# Nanobody substitutions at a helical site on GemA

A glutamine on a helical surface of the bacterial regulatory protein GemA lay where two loops of a 113-residue nanobody converged. In the starting design, CDR1 and CDR3 both packed against this target residue and formed backbone hydrogen bonds with it, while CDR2 faced a nearby group of aspartates.

Target sequence: MTTNDSPEQRRRDLAMIHLAKKELNLDDDMYRDILQQCCQAESAAELDAPNRRKLLAFFRGRGWGRRDHTQKRPKNINLPDRSRLLRKIGALLAEARRPWSYADTLAKRMYKVDSLTFCKPEHLNGIIAALVKDAQRHGRRTA

Starting nanobody sequence: QVQLVESGGGLVQPGRSLRLSCAASGYPISKLAMAWYRQAPGKQRELVASIYISGRTDYADSVKGRFTISRDNGKNTVYLQMNSLKPEDTAVYYCNVRFFDYWGQGTQVTVSS

Predicted starting complex, target first:
């Protein structure tokens, strides 16, 4: 039986998972609950390769890892509404040279959610509106 | 797939209490982080209370000391006990599997004299 789970791939996956936890500002209880809900596991060390990739996909579906200002969405993405809204947020942040944490702060302030990962589409729309108003006040591109 | 059905909403006078229920089916709530959100007319949906798989609870500042989230794993049901209700608590209340996009249909709570 052939597997594609090398020790190097495992190390890379775990490093990315730990980075996602930090960048999404997940405390231990939130992180543990996500592991249990997503992968039925108590720690990332338990995860096999498919589950490590499933968890990373979950984080990416919630907007983790977006630093580019316009592109990098593969076509035929299976997360249409949320992906489009996060792409727009990312473009507005990139044009303003602001980090994703700026939008997390907006989510906390405007909607009392811990990060963009936990925003519903209506929250993401409100954040977009705020970013567009800021861009307009400063003459930045919004389209 | 988990399905969530909220109940227990209604019209109550200020200072009174209500208990909301969220019956879950399709998955054990003992393995889920659960939350209550609310949305008042013209406002954005906001987190009210959450209960972690561990049993830890968190509350919005506006409801601390008045609201209690709890669960009964045997009935696969999450509760929101709402005491000392105020007119500003008027909203549709939604049950949610925290961190995921599983929502109930909502139950209306109206607090008015």
């Amino acid at each position: 039986m052939t597997t594609n789970d090398s020790p190097e791939q495992r190390r890379r996956d775990l490093a990315m998972i730990h980075l996602a936890k930090k960048e999404l500002n997940l405390d231990d209880d939130m992180y543990r609950d996500i592991l249990q809900q997503c992968c039925q596991a108590e720690s990332a060390a338990e995860l096999d390769a498919p589950n490590r990739r499933k968890l990373l996909a979950f984080f990416r579906g919630r907007g983790w890892g977006r630093r580019d200002h316009t592109q990098k969405r593969p076509k035929n993405i299976n997360l249409p509404d949320r992906s489009r809204l996060l792409r727009k947020i990312g473009a507005l942040l990139a044009e303003a040279r602001r980090p994703w944490s700026y939008a997390d702060t907006l989510a906390k302030r405007m909607y009392k959610v811990d990060s963009l990962t936990f925003c519903k589409p209506e929250h993401l729309n409100g954040i977009i509106a705020a970013l567009v108003k800021d861009a307009q006040r400063h003459g930045r591109r919004t389209a | 797939q988990v399905q969530l059905v909220e109940s227990g909403g209604g019209l109550v006078q200020p200072g009174r209490s209500l208990r909301l229920s969220c019956a879950a089916s399709g998955y054990p709530i003992s393995k889920l982080a659960m939350a209550w959100y609310r949305q008042a007319p013209g406002k954005q949906r906001e987190l009210v209370a959450s209960i972690y798989i561990s049993g830890r609870t968190d509350y919005a500042d506006s409801v601390k000391g008045r609201f209690t989230i709890s669960r009964d794993n045997g009935k696969n049901t999450v509760y929101l006990q709402m005491n000392s209700l105020k007119p500003e608590d008027t909203a549709v209340y939604y049950c949610n599997v925290r961190f995921f996009d599983y929502w109930g249909q909502g139950t209306q709570v109206t607090v008015s004299s």

All structures and binding outcomes here were computer predictions, not measurements. Numbering is sequential along each chain and follows no antibody scheme. Each candidate was made from, and compared with, the working design, meaning the best design up to that point.

## CDR1 and CDR2 beside target Q36

The first candidate combined K31->N in CDR1 with I53->Y in CDR2. Binder K31 had only grazed target Q36 and Q37, whereas I53 had packed against target D33 and Q36 and formed a backbone hydrogen bond with D33. With both substitutions applied, predicted binding was greatly reduced. No reliable bound arrangement emerged. Tyrosine may have been too bulky for the space that isoleucine occupied, although its effect could not be separated from that of losing the lysine.

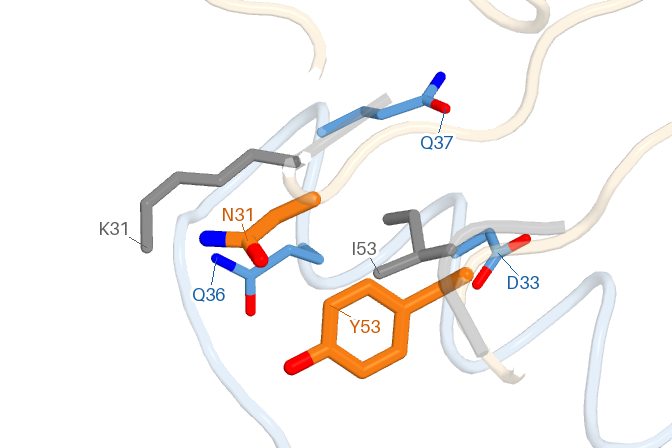
K31->N and I53->Y are overlaid on the earlier pose near target D33, Q36 and Q37, with old side chains in gray, new ones in orange and target residues in blue. The close-ups each come from a single predicted structure, whose polar contacts are dashed; a bond that most other predictions lack is treated as absent in the text.

## CDR3 and the hydrophobic patch

F99->G removed a CDR3 ring that had rested on target M30 and I34, at a position that also made a backbone hydrogen bond with target R62. One would expect this variant to bind far more weakly than the working design. It could not be placed on GemA with confidence. Glycine offers no side chain to cover a nonpolar surface and also loosens the backbone, and either effect could have contributed.

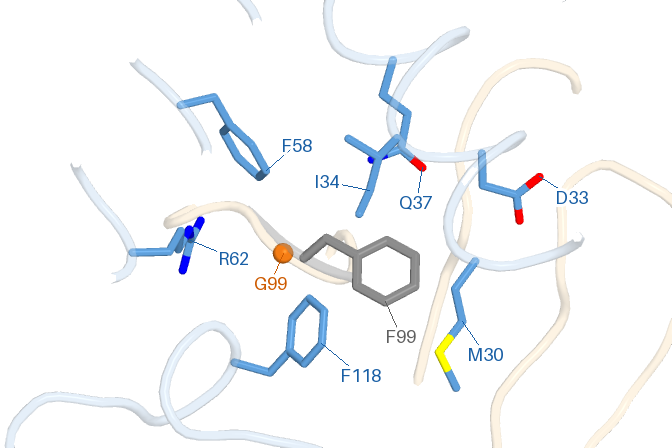
F99->G is overlaid on the earlier pose among target residues including M30, I34, F58 and R62.

F99->K replaced the same ring, on target M30 and I34, with a long, positively charged side chain. By prediction, this left the nanobody binding much less tightly. The model again found no convincing complex. Together with the glycine result, this suggested that length alone was insufficient, and that the patch favored a broad, nonpolar partner.

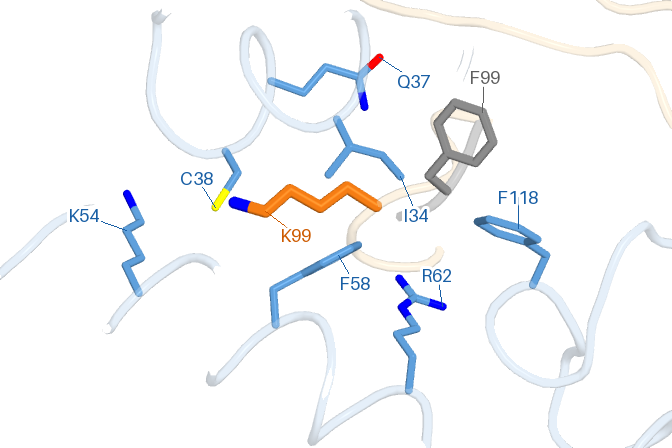
F99->K is superimposed on the earlier pose, with target residues including I34, K54, F58 and R62.

The next candidate paired A33->V in CDR1 with F100->I in CDR3. Binder A33 had lain against target D33 and made a backbone hydrogen bond with target Q37, while F100 had contacted target Q37, C38 and F58. Following these substitutions, GemA was predicted to be bound far less well than by the working design. No dependable pose was obtained. Valine may have crowded a tight position, or isoleucine may have lacked the reach and flat face of the ring.

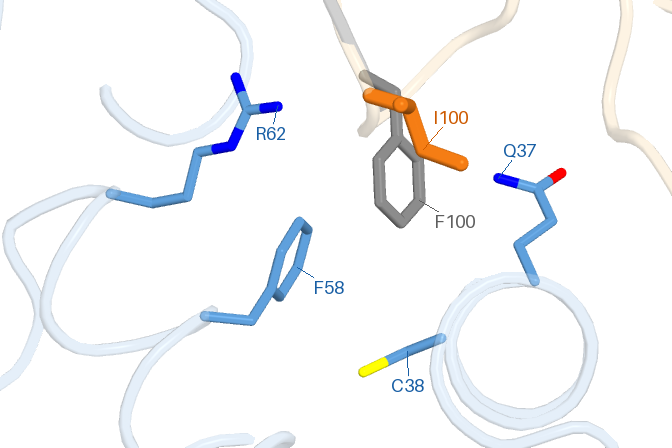
F100->I, from the paired candidate, is laid onto the earlier pose beside target Q37, C38, F58 and R62.

## The acidic edge and the CDR1 flank

S54->N and R56->P were introduced together in CDR2. Binder S54 had made only marginal contact with target D33, whereas R56 had formed salt bridges with target D27 and D29. The prediction for this pair was a steep fall in binding. The candidate had no well-defined placement. Proline cannot pair with aspartates and restricts the backbone, which made it a plausible cause, but the asparagine was not tested alone.

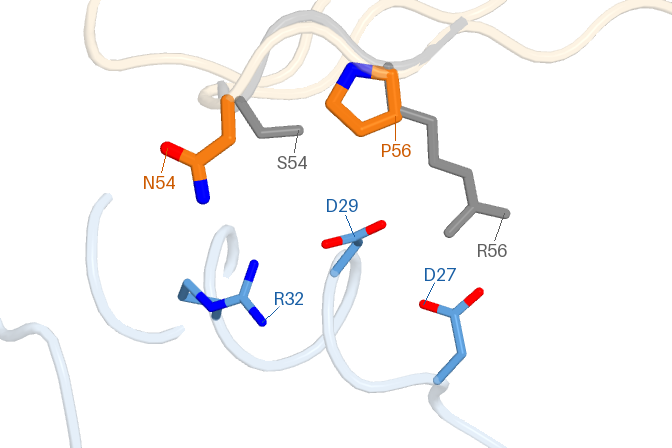
S54->N and R56->P are overlaid on the earlier pose near target D27, D29 and R32.

L32->V shortened a CDR1 side chain that had leaned on target Q37. Versus the working design, this variant was predicted to be the weaker binder, though the drop was less severe than the preceding ones. Its pose was too uncertain to assign contacts. The shorter, beta-branched valine may have reached the glutamine less well or altered the shape of the loop. The starting sequence remained the working design.

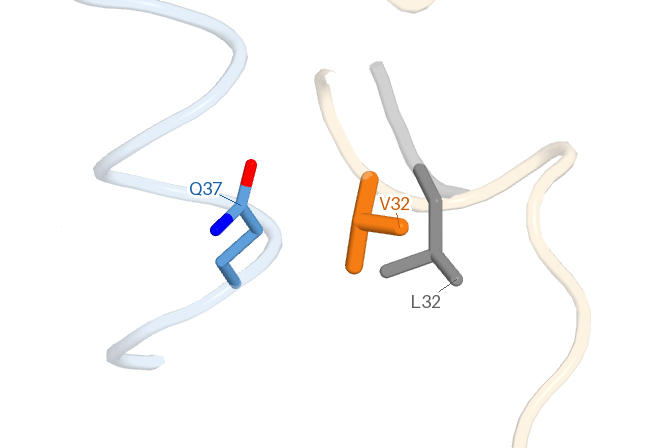
L32->V is shown beside target Q37.

S54->R placed a long, basic side chain where serine had just brushed target D33. With this substitution applied, modelled binding was enhanced, and R54 was carried forward. The pose shifted, and binder R54 packed against target R32 despite their like charges. Arginines can stack through their flat guanidinium groups, and the acidic surroundings may have eased the repulsion, but the contacts only partly explained the gain.

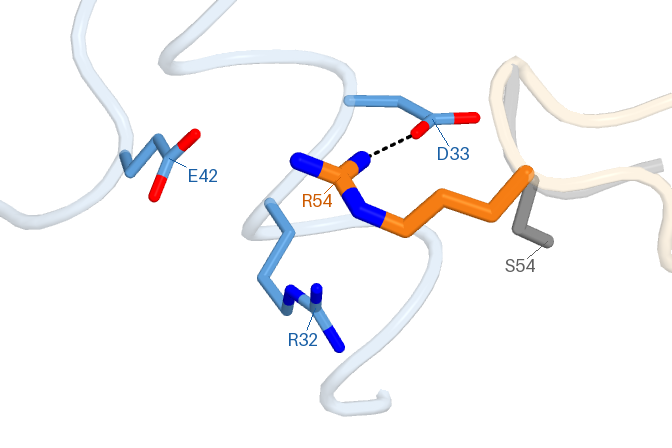
S54->R is shown with target R32, D33 and E42, with the old binder laid onto the new pose.

## Rings and charges in CDR2 and CDR3

Y52->K and F100->Y were then made together. Binder Y52 had covered target D29, M30 and D33, and F100 had sat against target Q37, C38 and F58. This variant would be expected to bind much more weakly than the working design. No credible complex was produced. Although lysine could in principle complement the aspartates, it may have been a poor replacement for a ring that also lay over methionine.

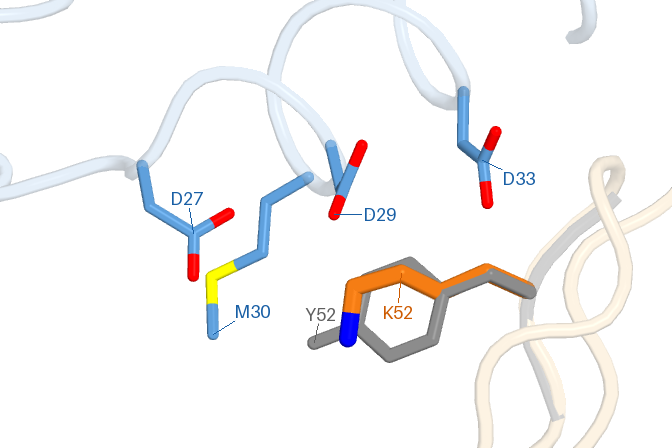
Y52->K, from the paired candidate, is overlaid on the earlier pose with target D27, D29, M30 and D33.

F100->Y alone added a hydroxyl to the ring that had touched target Q37, C38 and F58. According to the model, it left the nanobody binding about as tightly as before, and it was not adopted. In a shifted pose, Y100 kept the packing with target Q37 and F58 and formed a hydrogen bond to the backbone of target C38. The cost of stripping water from the hydroxyl may have offset that bond. This tolerance pointed to Y52->K as the main liability in the preceding candidate.

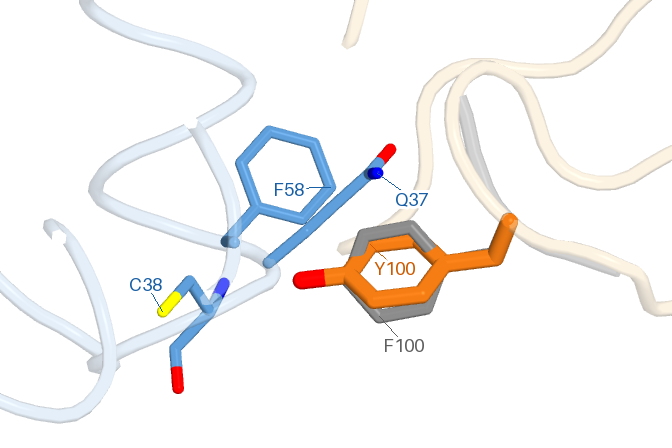
F100->Y is shown with target Q37, C38 and F58, with the old binder superimposed on the new pose.

R56->Y put a neutral ring in place of the arginine that had paired with target D27 and D29 and also packed against D29. Following this substitution, the target was predicted to be bound far more poorly. No trustworthy pose remained. Both candidates lacking R56 had now fared badly, consistent with a need for positive charge opposite these aspartates.

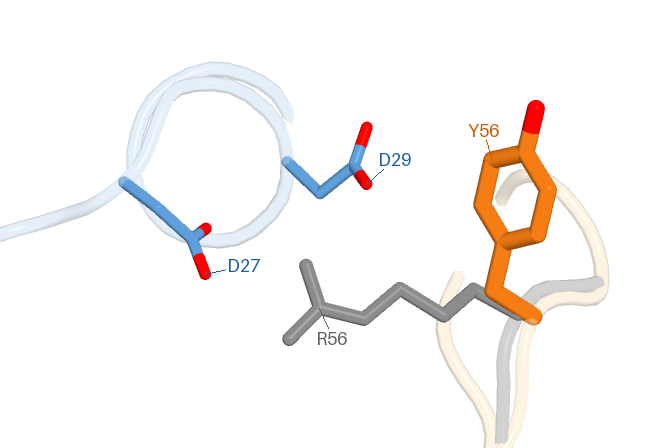
R56->Y is laid onto the earlier pose beside target D27 and D29.

## Around target D33 and Q37

A33->S was combined with R98->Q. Binder A33 had packed against target D33, and both A33 and R98 had made backbone hydrogen bonds with target Q37. The computed result was a rise in binding, and both substitutions joined R54 in the working design. The pose moved, those contacts persisted, and binder S33 gained a hydrogen bond to target D33. A small hydroxyl donor suits a nearby carboxylate, which offered a likely explanation, but removing the charge at binder position 98 may also have mattered.

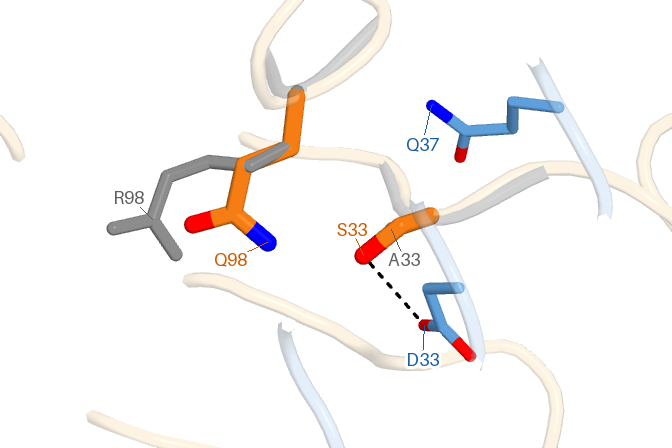
A33->S and R98->Q are shown with target D33 and Q37, with the old binder laid onto the new pose.

F100->W enlarged the ring that had rested on target Q37, C38 and F58. Versus the working design, this variant was predicted to be about an equally good binder, so F100 was retained. In an altered pose, W100 packed against target Q37 and hydrogen-bonded to its backbone, but no longer engaged C38 or F58. Binder framework residue Y37 gained hydrogen bonds to target N76 and N78 and contact with L79. Meanwhile, binder Y52 lost its packing with target D29, and binder F99 lost its backbone hydrogen bond with target R62. The gains and losses apparently balanced.

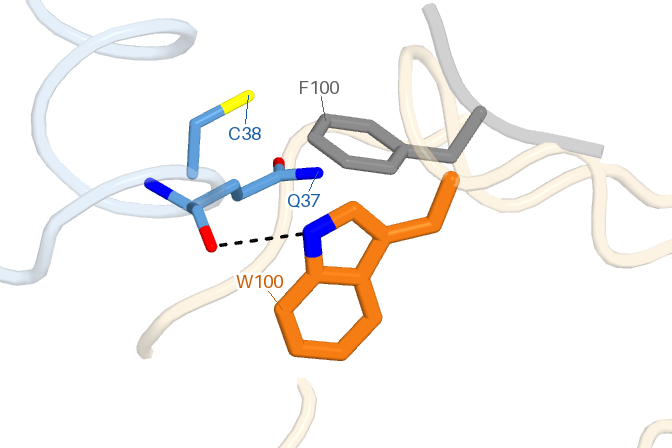
F100->W is shown beside target Q37 and C38, with the old binder overlaid on the new pose.

Y52->R was paired with F100->Y, changing the ring over target D29, M30 and D33 and the ring against target Q37, C38 and F58. With these substitutions in place, predicted binding was sharply reduced. The complex could not be modelled reliably. Because F100->Y had been tolerated alone, albeit in an earlier working design, arginine was the likelier cause. As with lysine, a positive charge at binder position 52 seemed unable to stand in for aromatic packing.

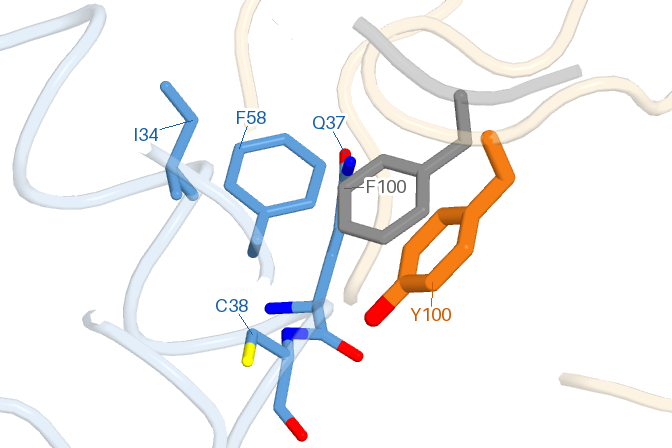
F100->Y, from the paired candidate, is laid onto the earlier pose with target I34, Q37, C38 and F58.

S33->G and F100->V each made a binder residue smaller. S33 had packed against and hydrogen-bonded to target D33, besides its backbone bond with target Q37, and F100 had contacted target Q37, C38 and F58. One would expect this variant to bind far less tightly than the working design. In the shifted pose, G33 kept only the backbone bond, V100 had no persistent target contact, and binder F99 lost its backbone bond with target R62. Lost contact at both substituted positions probably contributed, in unknown proportions.

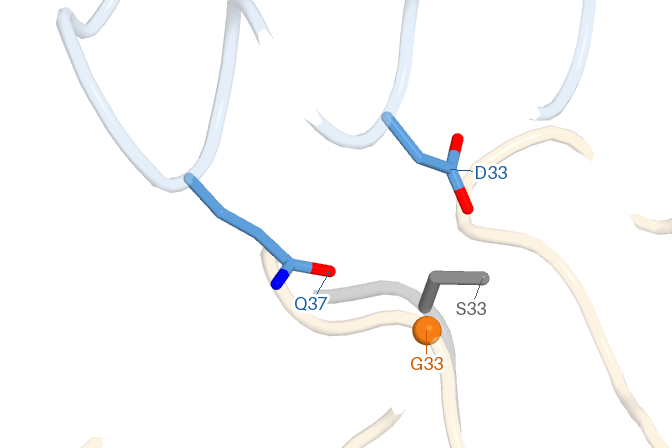
S33->G, from the paired candidate, is shown with target D33 and Q37.

M34->I in CDR1 was combined with Y52->F in CDR2. Binder M34 had made no sustained contact with GemA, while Y52 had lain across target D29, M30 and D33. In the prediction, the pair left the nanobody binding more tightly, and both substitutions were kept. Binder F52 touched the same residues as the tyrosine, binder I34 still lacked steady target contact, and binder L32 lost its packing with target Q37 as the pose shifted. These contacts did not explain the improvement. Removing the hydroxyl may have made the ring easier to bury, or isoleucine may have adjusted CDR1 from within.

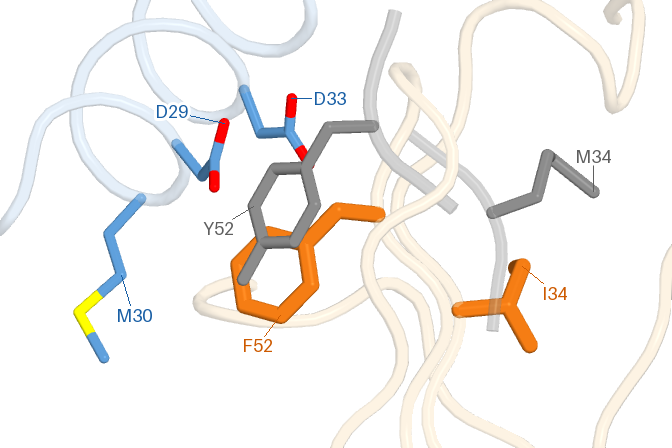
M34->I and Y52->F are shown with target D29, M30 and D33.

## The interface as a whole

The best design carried A33->S, M34->I, Y52->F, S54->R and R98->Q. It was predicted to bind far better than the starting nanobody, although confidence in its modelled interface was only moderate.

Final nanobody sequence: QVQLVESGGGLVQPGRSLRLSCAASGYPISKLSIAWYRQAPGKQRELVASIFIRGRTDYADSVKGRFTISRDNGKNTVYLQMNSLKPEDTAVYYCNVQFFDYWGQGTQVTVSS

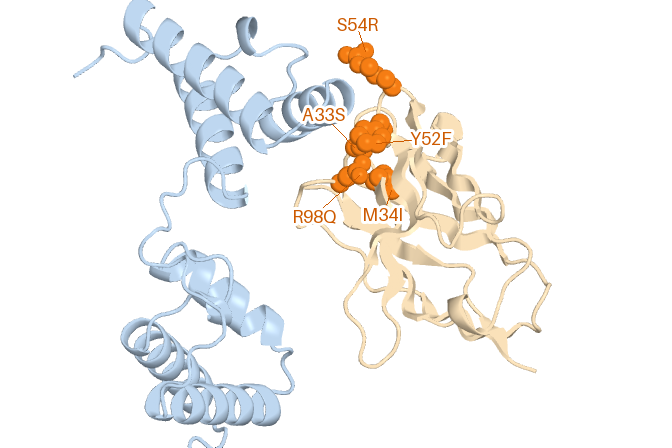
The whole final complex is shown with GemA in pale blue, the nanobody in pale orange and the side chains that differ from the start as orange spheres.

The predictions favored aromatic side chains at the core of the interface: binder F52 across target D29, M30 and D33, binder F99 on target M30 and I34, and binder F100 against target I34, Q37, C38 and F58. Position 100 also accepted tyrosine or tryptophan without clear benefit. Around these rings, they favored binder R56 opposite target D27 and D29, R54 alongside target R32, and retention of I53 against target D33 and Q36. A small hydrogen-bond donor at binder position 33 appeared to suit target D33, while binder positions 33 and 98 held target Q37 through backbone hydrogen bonds. The gains from S33 with Q98, and from I34 with F52, were seen only as pairs.

The predictions disfavored glycine or lysine at binder position 99, loss of the arginine at 56, and valine at 32. On the less direct evidence of paired substitutions, they also argued against basic residues at 52, branched aliphatic residues at 100, tyrosine at 53, and valine or glycine at 33.